Substitutions in a minibinder designed against endoribonuclease YbeY

The starting design is a helical minibinder of 79 residues, set against endoribonuclease YbeY from a Dehalococcoidia bacterium. Nobody has measured binding here: every structure and outcome is a computer prediction.

Target sequence: MPGYTVGIRFETEPGLLDADGLASLVETVLEAEEAPDGSVVGILFTDDEGIRAYNQQYRGIDAATDVLSFEMGNDEAFAGDDANELGDIVVSLESALRQAQAHSWTLQQEVAHLVVHATLHLCGHDHEESPEAEGAMRAREERYLGPLANVHS

Starting design: SEERREIAEKLKEVLKEFDEVIEKGIEDEEKLRELGQKAVEYLPGFGIFARQRAIANLKSLEMVKKVRNFIERVIKRLQ

Backbone model:
């Protein structure tokens, strides 16, 4: 089996989040998407203030959001190097909690949804936004999340 | 939390060191790695982001030039 590495860190209180379960879910996605052997994904859990700062500093957007992905190949400074590093995912647990409450989901379920979505971005999906690309992305999310992917907000 | 202006000023000082390395053509891998490690101390997300890990392991003048441009973009966004 490919040896994937998923590193998880917290800048905010983790609550009842099952980090090992999230890491296993990401590994499942990476395997199914045929990510290169030895691929590495980092996940940082923060709050709205933290993710807003990362969004501004690395994307020039001064706004909080629920999730960010930083693909290694999306910046020429880092493109073309070792393919082991896919990139990083940043999640605001503050935003995730509000969305989980609105969806009548647990925090774990909401974070699982966000993390699968971001992992698919790191694997190269949604390079071009279109109705077809959006539909294909949703279908992949349904594969990994089942009914949770389709719980309508 | 740190003020964006303070971070930007520290990164500007680091950028000057990048420029000196480029101008002098310094290729000593240990010196390049030390420069990269200094830079990542001021970039948010140090130790977590793959990009910061790559910067902490600067190995060539070609990469120093590319990372210099990345840091300059970050500075502009902080202002």
């Amino acid at each position: 089996m490919p040896g994937y590495t998923v590193g998880i860190r917290f800048e905010t209180e983790p609550g009842l989040l099952d980090a090992d379960g999230l890491a296993s879910l990401v590994e499942t996605v990476l395997e199914a998407e045929e990510a290169p052997d030895g691929s590495v994904v980092g996940i940082l859990f923060t709050d709205d203030e933290g993710i807003r700062a990362y969004n501004q500093q690395y994307r020039g957007i001064d706004a909080a959001t629920d999730v960010l992905s930083f693909e290694m190949g999306n910046d020429e400074a880092f493109a073309g190097d070792d393919a082991n590093e896919l990139g990083d995912i940043v999640v605001s647990l503050e935003s995730a909690l509000r969305q989980a409450q609105a969806h009548s989901w647990t925090l774990q379920q909401e974070v699982a949804h966000l993390v699968v979505h971001a992992t698919l971005h790191l694997c190269g999906h949604d390079h071009e936004e279109s109705p077809e690309a959006e539909g294909a992305m949703r279908a992949r999310e349904e594969r990994y999340l089942g009914p949770l992917a389709n719980v309508h907000s | 939390s740190e003020e964006r202006r303070e971070i930007a000023e520290k990164l500007k000082e680091v950028l000057k060191e990048f420029d000196e390395v480029i101008e002098k053509g310094i290729e000593d891998e240990e010196k390049l790695r030390e420069l990269g490690q200094k830079a990542v101390e001021y970039l948010p997300g140090f130790g977590i982001f793959a990009r910061q890990r790559a910067i902490a392991n600067l190995k060539s003048l070609e990469m120093v030039k590319k990372v210099r441009n990345f840091i300059e973009r970050v500075i502009k966004r902080l202002q």

The binder meets the target mainly through a loop and its third and fourth helices. In the loop, P44 rests on target Y54, Q57 and Y58, while I48 and F49 lie against the target's strands. The third helix reaches target M72, F78, E85 and D88. The fourth runs from target A77 and F78 to the helix carrying target Q57 and Y58.

Each mutant makes one substitution in the binder and is compared with the parent, the best design so far.

1. The first substitution is A to E at position 54, where the third helix presses an alanine against target F78. This mutant ranks far lower, and the calculation cannot place it confidently on the target. A larger, charged side chain probably fits badly where a methyl group meets an aromatic ring.

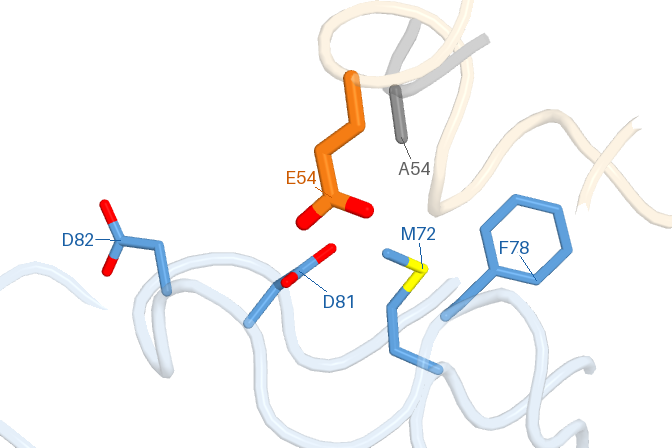
A to E at position 54, overlaid on the parent's pose, with the old side chain gray, the new one orange and target M72, F78, D81 and D82 blue. Throughout, dashed lines are the polar contacts of just the one model drawn; the description keeps to bonds found in a majority of the models.

2. Binder A50 touches target M72 and E85, and its backbone hydrogen-bonds to target D88. Changing A to F at position 50 is strongly disfavored by the calculation. No reliable pose emerges, plausibly because a phenyl ring has no room where the backbone comes so close to the target.

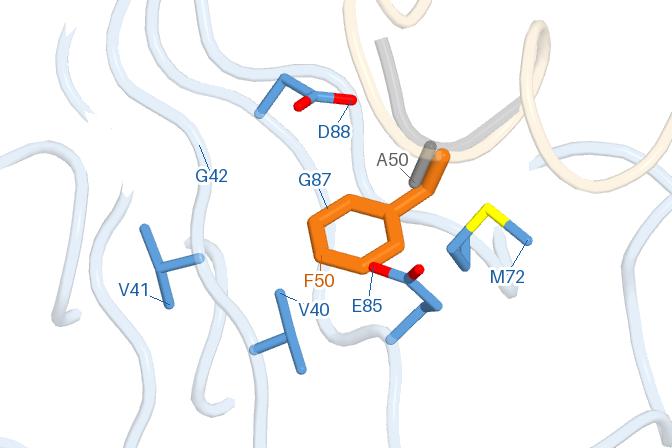
A to F at position 50, overlaid on the parent's pose near target M72, E85 and D88.

3. Next is F to Y at position 70, a fourth-helix ring lying against target Y58 and F78. The mutant ranks worse, and its placement is uncertain. Tyrosine adds only a hydroxyl, which may be costly to bury among these aromatic side chains.

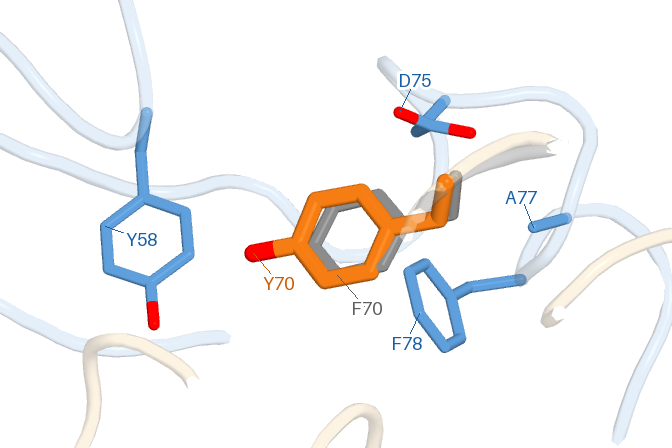
F to Y at position 70, overlaid on the parent's pose near target Y58 and F78.

4. In the third helix, R53 forms a salt bridge with target E85. R to G at position 53 is expected to hurt badly, and it leaves no trustworthy pose. Glycine both removes the charge and tends to destabilize helices, so either effect could be responsible.

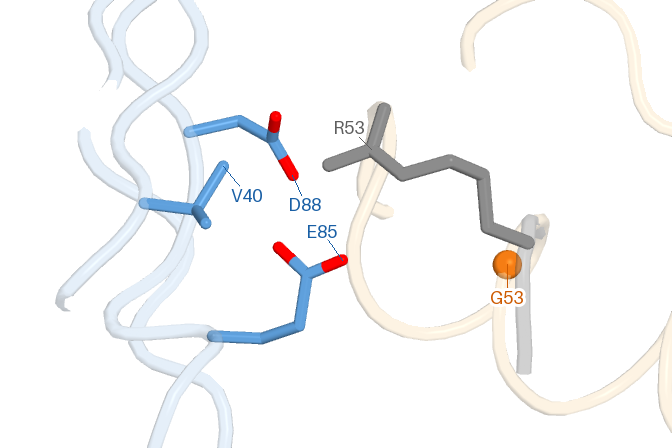
R to G at position 53, overlaid on the parent's pose near target V40, E85 and D88.

5. Near the end of the fourth helix comes R to N at position 77. The arginine lies along target Q57, Y58 and G60, with hydrogen bonds to the Y58 backbone and, from its own backbone, to target Q56. The mutant ranks higher and becomes the parent. Asparagine keeps the Q56 bond, still touches Q57 and G60, and now bonds to the Q57 backbone. A short amide seems well matched to the exposed backbone at the end of this target helix.

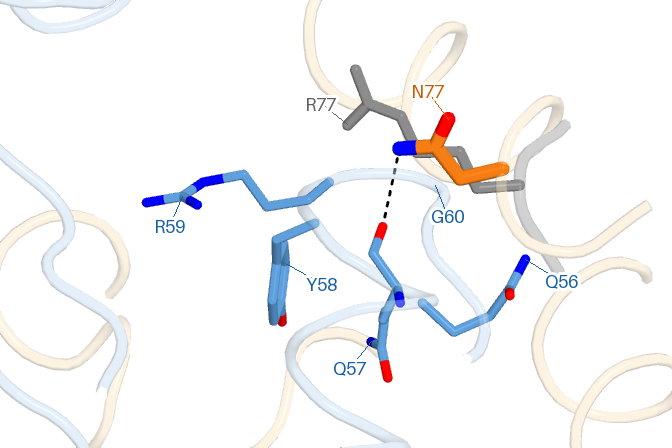
R to N at position 77, beside target Q56 through G60.

6. M to K at position 63 replaces a fourth-helix methionine that has no lasting contact with the target. The calculation favors it, and K63 is carried forward. The lysine hydrogen-bonds to the backbone of target A77, and binder R51 gains a contact with target F70. The amine probably helps by tethering a target loop that methionine leaves alone.

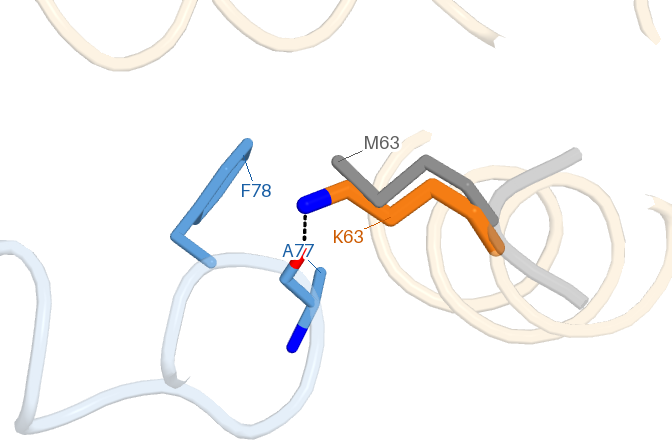
M to K at position 63, beside target A77 and F78.

7. With that lysine bonded to the target A77 backbone, the next mutant is K to L at position 63. It ranks far worse. Leucine finds no stable partner, binder R4 loses a salt bridge to target D62, and binder P44 and F49 leave target Y54, although binder F46 picks up target Y58. Losing the tether may contribute, but why such distant contacts change is unclear.

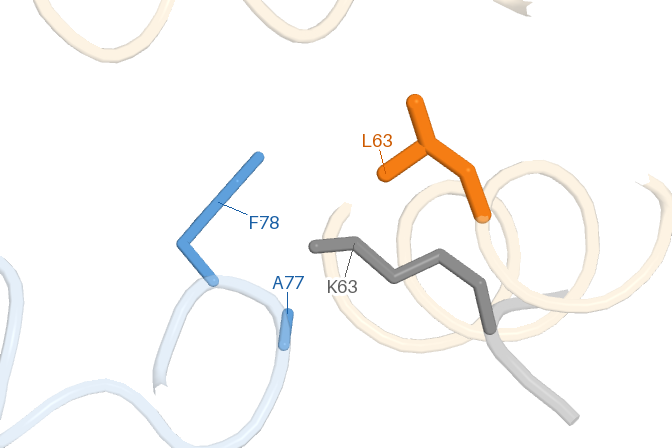
K to L at position 63, beside target A77 and F78.

8. L to I at position 78 alters a side chain at the tip of the fourth helix that rests on target Q57. The rank is essentially unchanged, so the parent stays. Isoleucine also touches Q57, suggesting that either shape serves, even though binder P44 loses target Y54 and binder Q52 loses its hydrogen bond to target Y58.

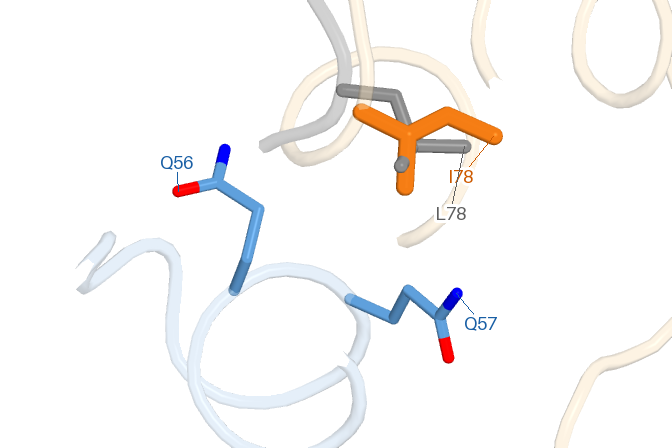
L to I at position 78, beside target Q56 and Q57.

9. K to W at position 63 puts a large aromatic side chain in place of the lysine that bonds to target A77. This is expected to hurt. Tryptophan leans on target D81 but does not make the backbone bond. Binder R51 trades target F70 for a salt bridge with target D75, and binder F49 loses target L44. Bulk appears to be an incomplete replacement for the amine.

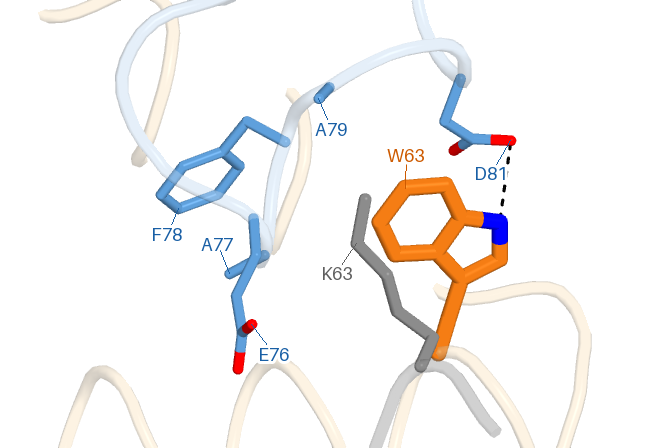
K to W at position 63, near target A77, F78 and D81.

10. In the first helix, I7 only grazes target Q57. I to E at position 7 ranks about level with the parent and is not kept. The glutamate does hydrogen-bond to Q57, but a bond at the rim may gain little over the ones both groups can make with water.

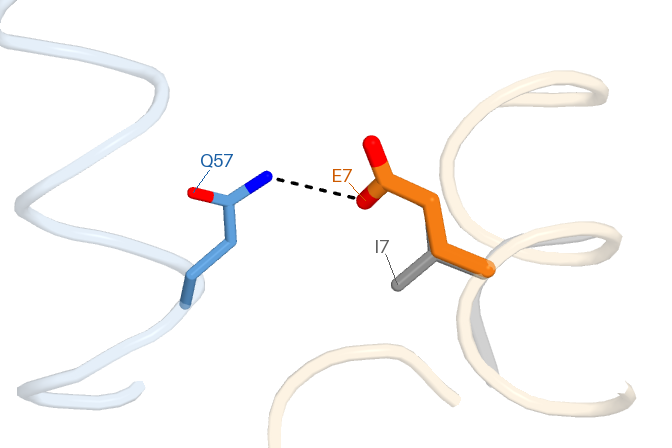
I to E at position 7, beside target Q57.

11. L to A at position 43 shortens a loop residue that just brushes target Y58. The calculation is roughly indifferent, and leucine stays. Alanine makes no consistent contact, and its neighbors swap partners. P44 gives up target Y54, Q57 and its bond to Y58, while G45 bonds to target Q57 and I48 reaches target Y54 and F70. The gains may offset the losses.

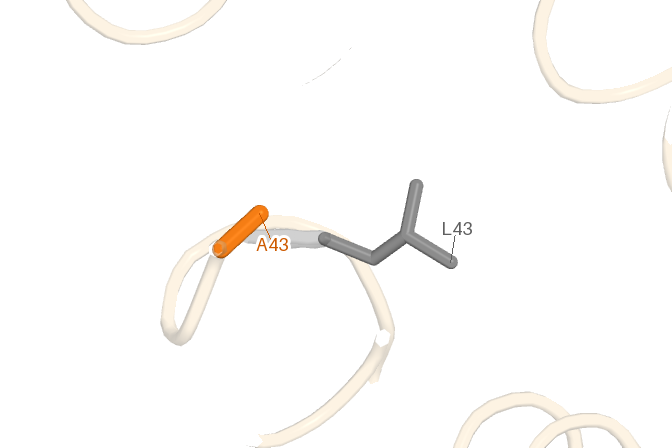
L to A at position 43, with the parent overlaid on the mutant's pose and no target residue close enough to draw.

12. From the third helix, R51 lies against target F70, M72 and F78 and hydrogen-bonds to the backbone of target E71. R to A at position 51 ranks lower. Alanine retains only F78, and binder Q52 loses its bond to target Y58. Arginine likely does two jobs here, covering nonpolar surface with its long stem and donating a hydrogen bond from its tip.

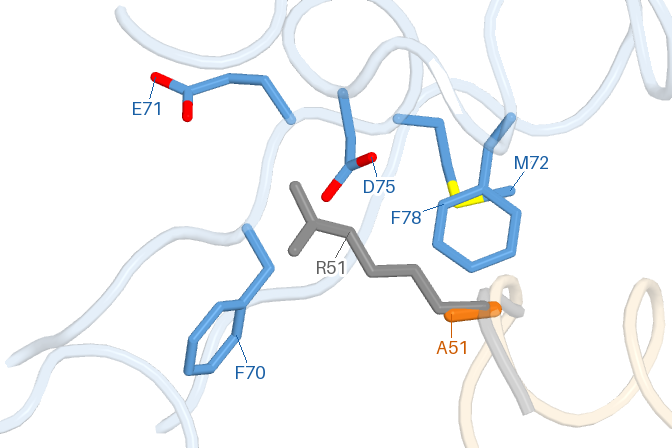
R to A at position 51, near target F70, E71, M72 and F78.

13. N to R at position 77 restores the original residue, replacing the asparagine that bonds to target Q56 and the Q57 backbone. The reversal is disfavored. Arginine bonds to the target Y58 backbone again and stretches across target R59 and G60, while binder R51 loses target F70. This agrees with mutant 5: the shorter side chain's bond to Q57 seems the better fit.

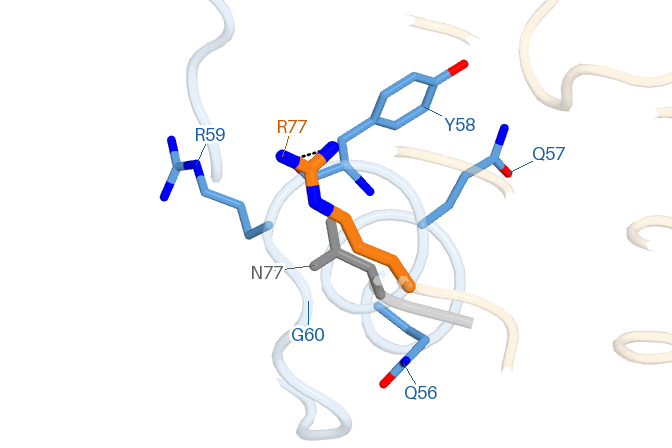
N to R at position 77, beside target Q56 through G60.

14. Loop residue I48 sits on target R9 and L44, both in strands. With I to L at position 48, the design ranks worse. Leucine moves to target F70 and D88, and binder F49 leaves target L44 and Y54 for G7, V40 and G42. Isoleucine branches closer to the backbone, which may hold the loop in the shape that seats F49.

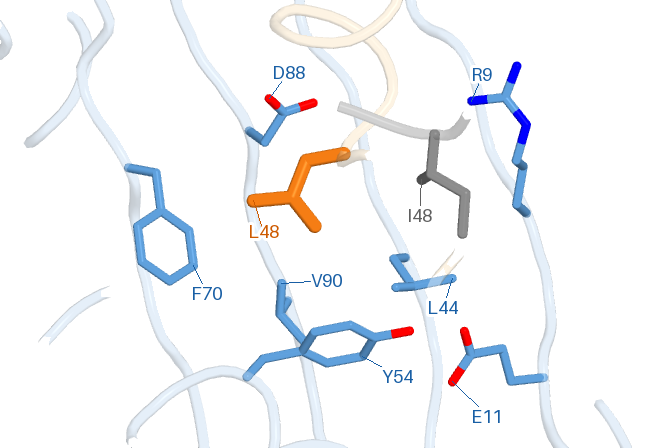
I to L at position 48, near target R9, L44, F70 and D88.

15. N to D at position 77 exchanges the amide bonded to the target Q57 backbone for an acid of similar size. The calculation strongly disfavors this. Aspartate keeps the links to target Q56 and G60 but loses Q57. Elsewhere, binder V74 gains target Q57 and binder R51 loses target F70. The likely problem is that a carboxylate cannot donate a hydrogen bond and is repelled by backbone oxygens at a helix end.

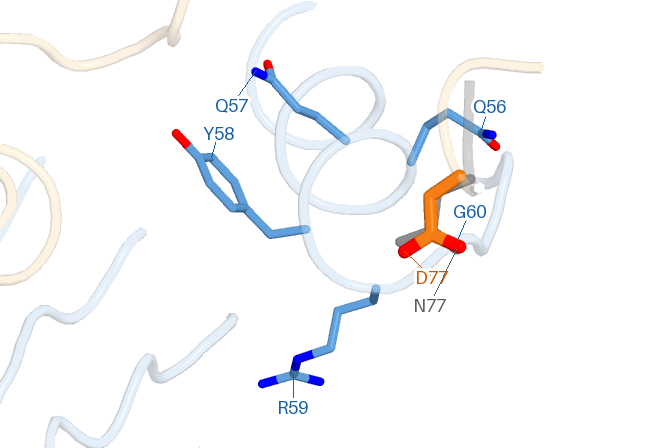
N to D at position 77, beside target Q56 through G60.

16. G to E at position 45 adds a side chain to a loop glycine in faint contact with target Y54. The mutant ranks lower. Glutamate scarcely reaches target E11, and binder P44 loses its backbone bond to target Y58. The loop may need glycine's flexibility to present that backbone.

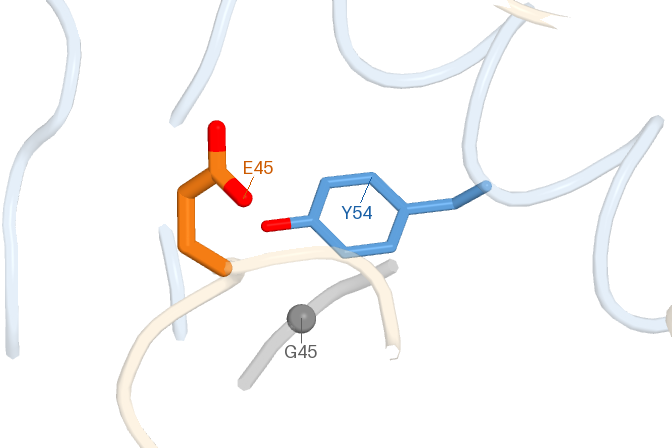
G to E at position 45, beside target Y54.

17. Next door, P to K at position 44 replaces the proline that rests on target Y54, Q57 and Y58 and bonds to Y58 through its backbone. This mutant ranks far higher and becomes the parent. Lysine lies along target A53, Y54 and Q57, and its backbone bonds to both Q57 and Y58. Binder R51 also gains a salt bridge to target D75, and binder V74 touches target Q57. Unlike proline, lysine has a backbone NH and more freedom to turn, so the benefit may come from the backbone as much as the side chain.

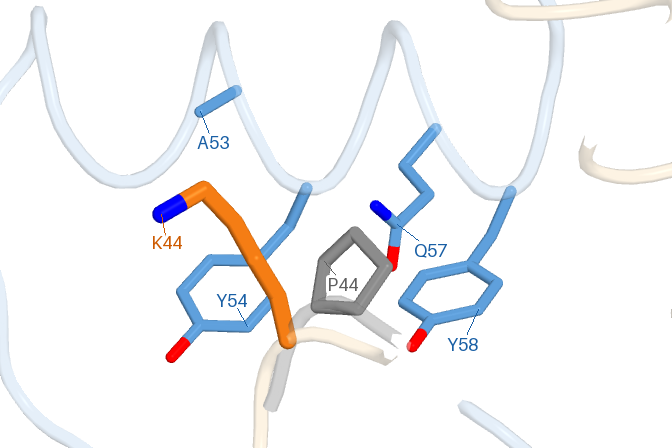
P to K at position 44, beside target A53, Y54, Q57 and Y58.

18. On the fourth helix, R73 pairs with target D75 in a salt bridge. R to Y at position 73 is expected to hurt a great deal. There is no dependable pose to inspect, but a neutral ring presumably cannot replace a positive charge facing this acidic loop.

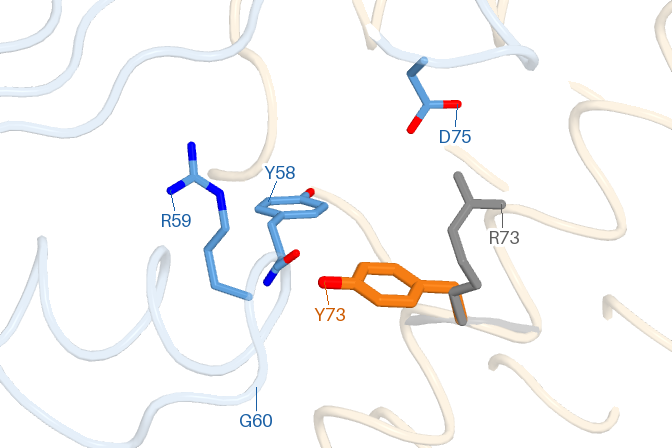
R to Y at position 73, overlaid on the parent's pose near target Y58, R59, G60 and D75.

19. N to Q at position 77 adds one carbon to the residue that bonds to target Q56 and Q57 and touches G60. It ranks far worse. Glutamine bonds to the target Y58 backbone instead, and the whole binder shifts. Binder R4 trades its bonds with the target Q56 and D62 side chains for backbone bonds, binder G45 bonds to target Q57, and binder K44 loses target A53. As with arginine, extra length seems to carry the donor past its best partner.

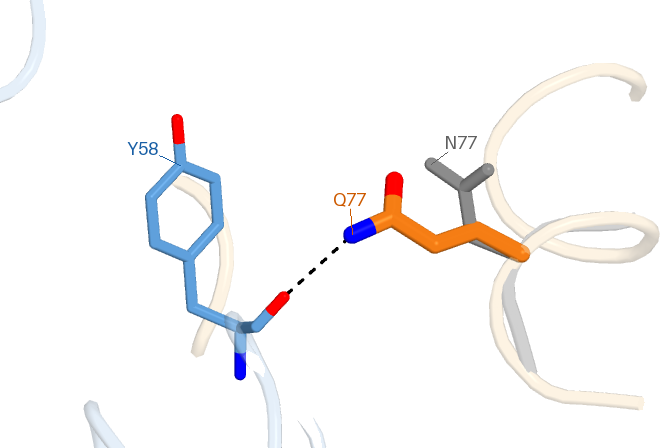
N to Q at position 77 near target Y58, with the parent overlaid on the mutant's pose.

The best design overall is mutant 17, which combines R to N at position 77, M to K at position 63 and P to K at position 44. It ranks far better than the starting design, and its interface is predicted with confidence.

Final design: SEERREIAEKLKEVLKEFDEVIEKGIEDEEKLRELGQKAVEYLKGFGIFARQRAIANLKSLEKVKKVRNFIERVIKNLQ

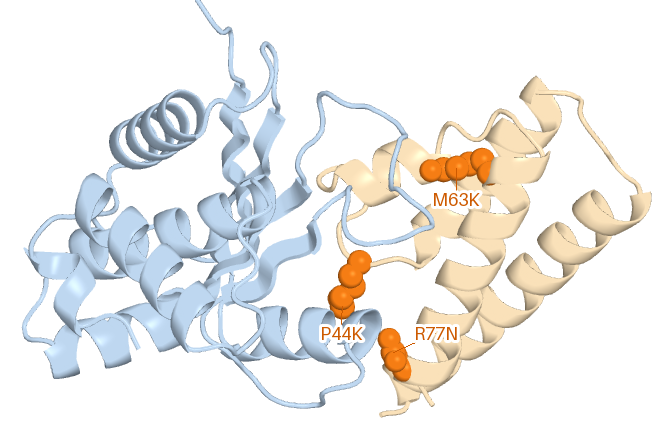
The final complex, with the target pale blue, the binder pale orange and the side chains that differ from the start as orange spheres.

The predictions favor a binder that fits closely around target Y58 and F78 and surrounds that patch with well-placed polar contacts. At the center, they prefer alanine at binder positions 50 and 54, phenylalanine at 70, and isoleucine at 48 beside F49. Facing the target's acidic loop region, they favor long, positive side chains. In the final model, binder R51 and R73 pair with target D75, R53 with target E85, and K63 with target D81 as well as the A77 backbone.

At the target helix carrying Q57 and Y58, backbone hydrogen bonds appear to matter most. The calculation prefers lysine to proline at binder position 44, glycine at 45, and the short, neutral amide of asparagine at 77. Positions 7, 43 and 78 tolerate the one substitution tried at each. The predictions argue against bulk at 50, a hydroxyl at 70, leucine at 48, longer side chains at 77, acids at 45, 54 or 77, and removing the positive charge at 51, 53, 63 or 73.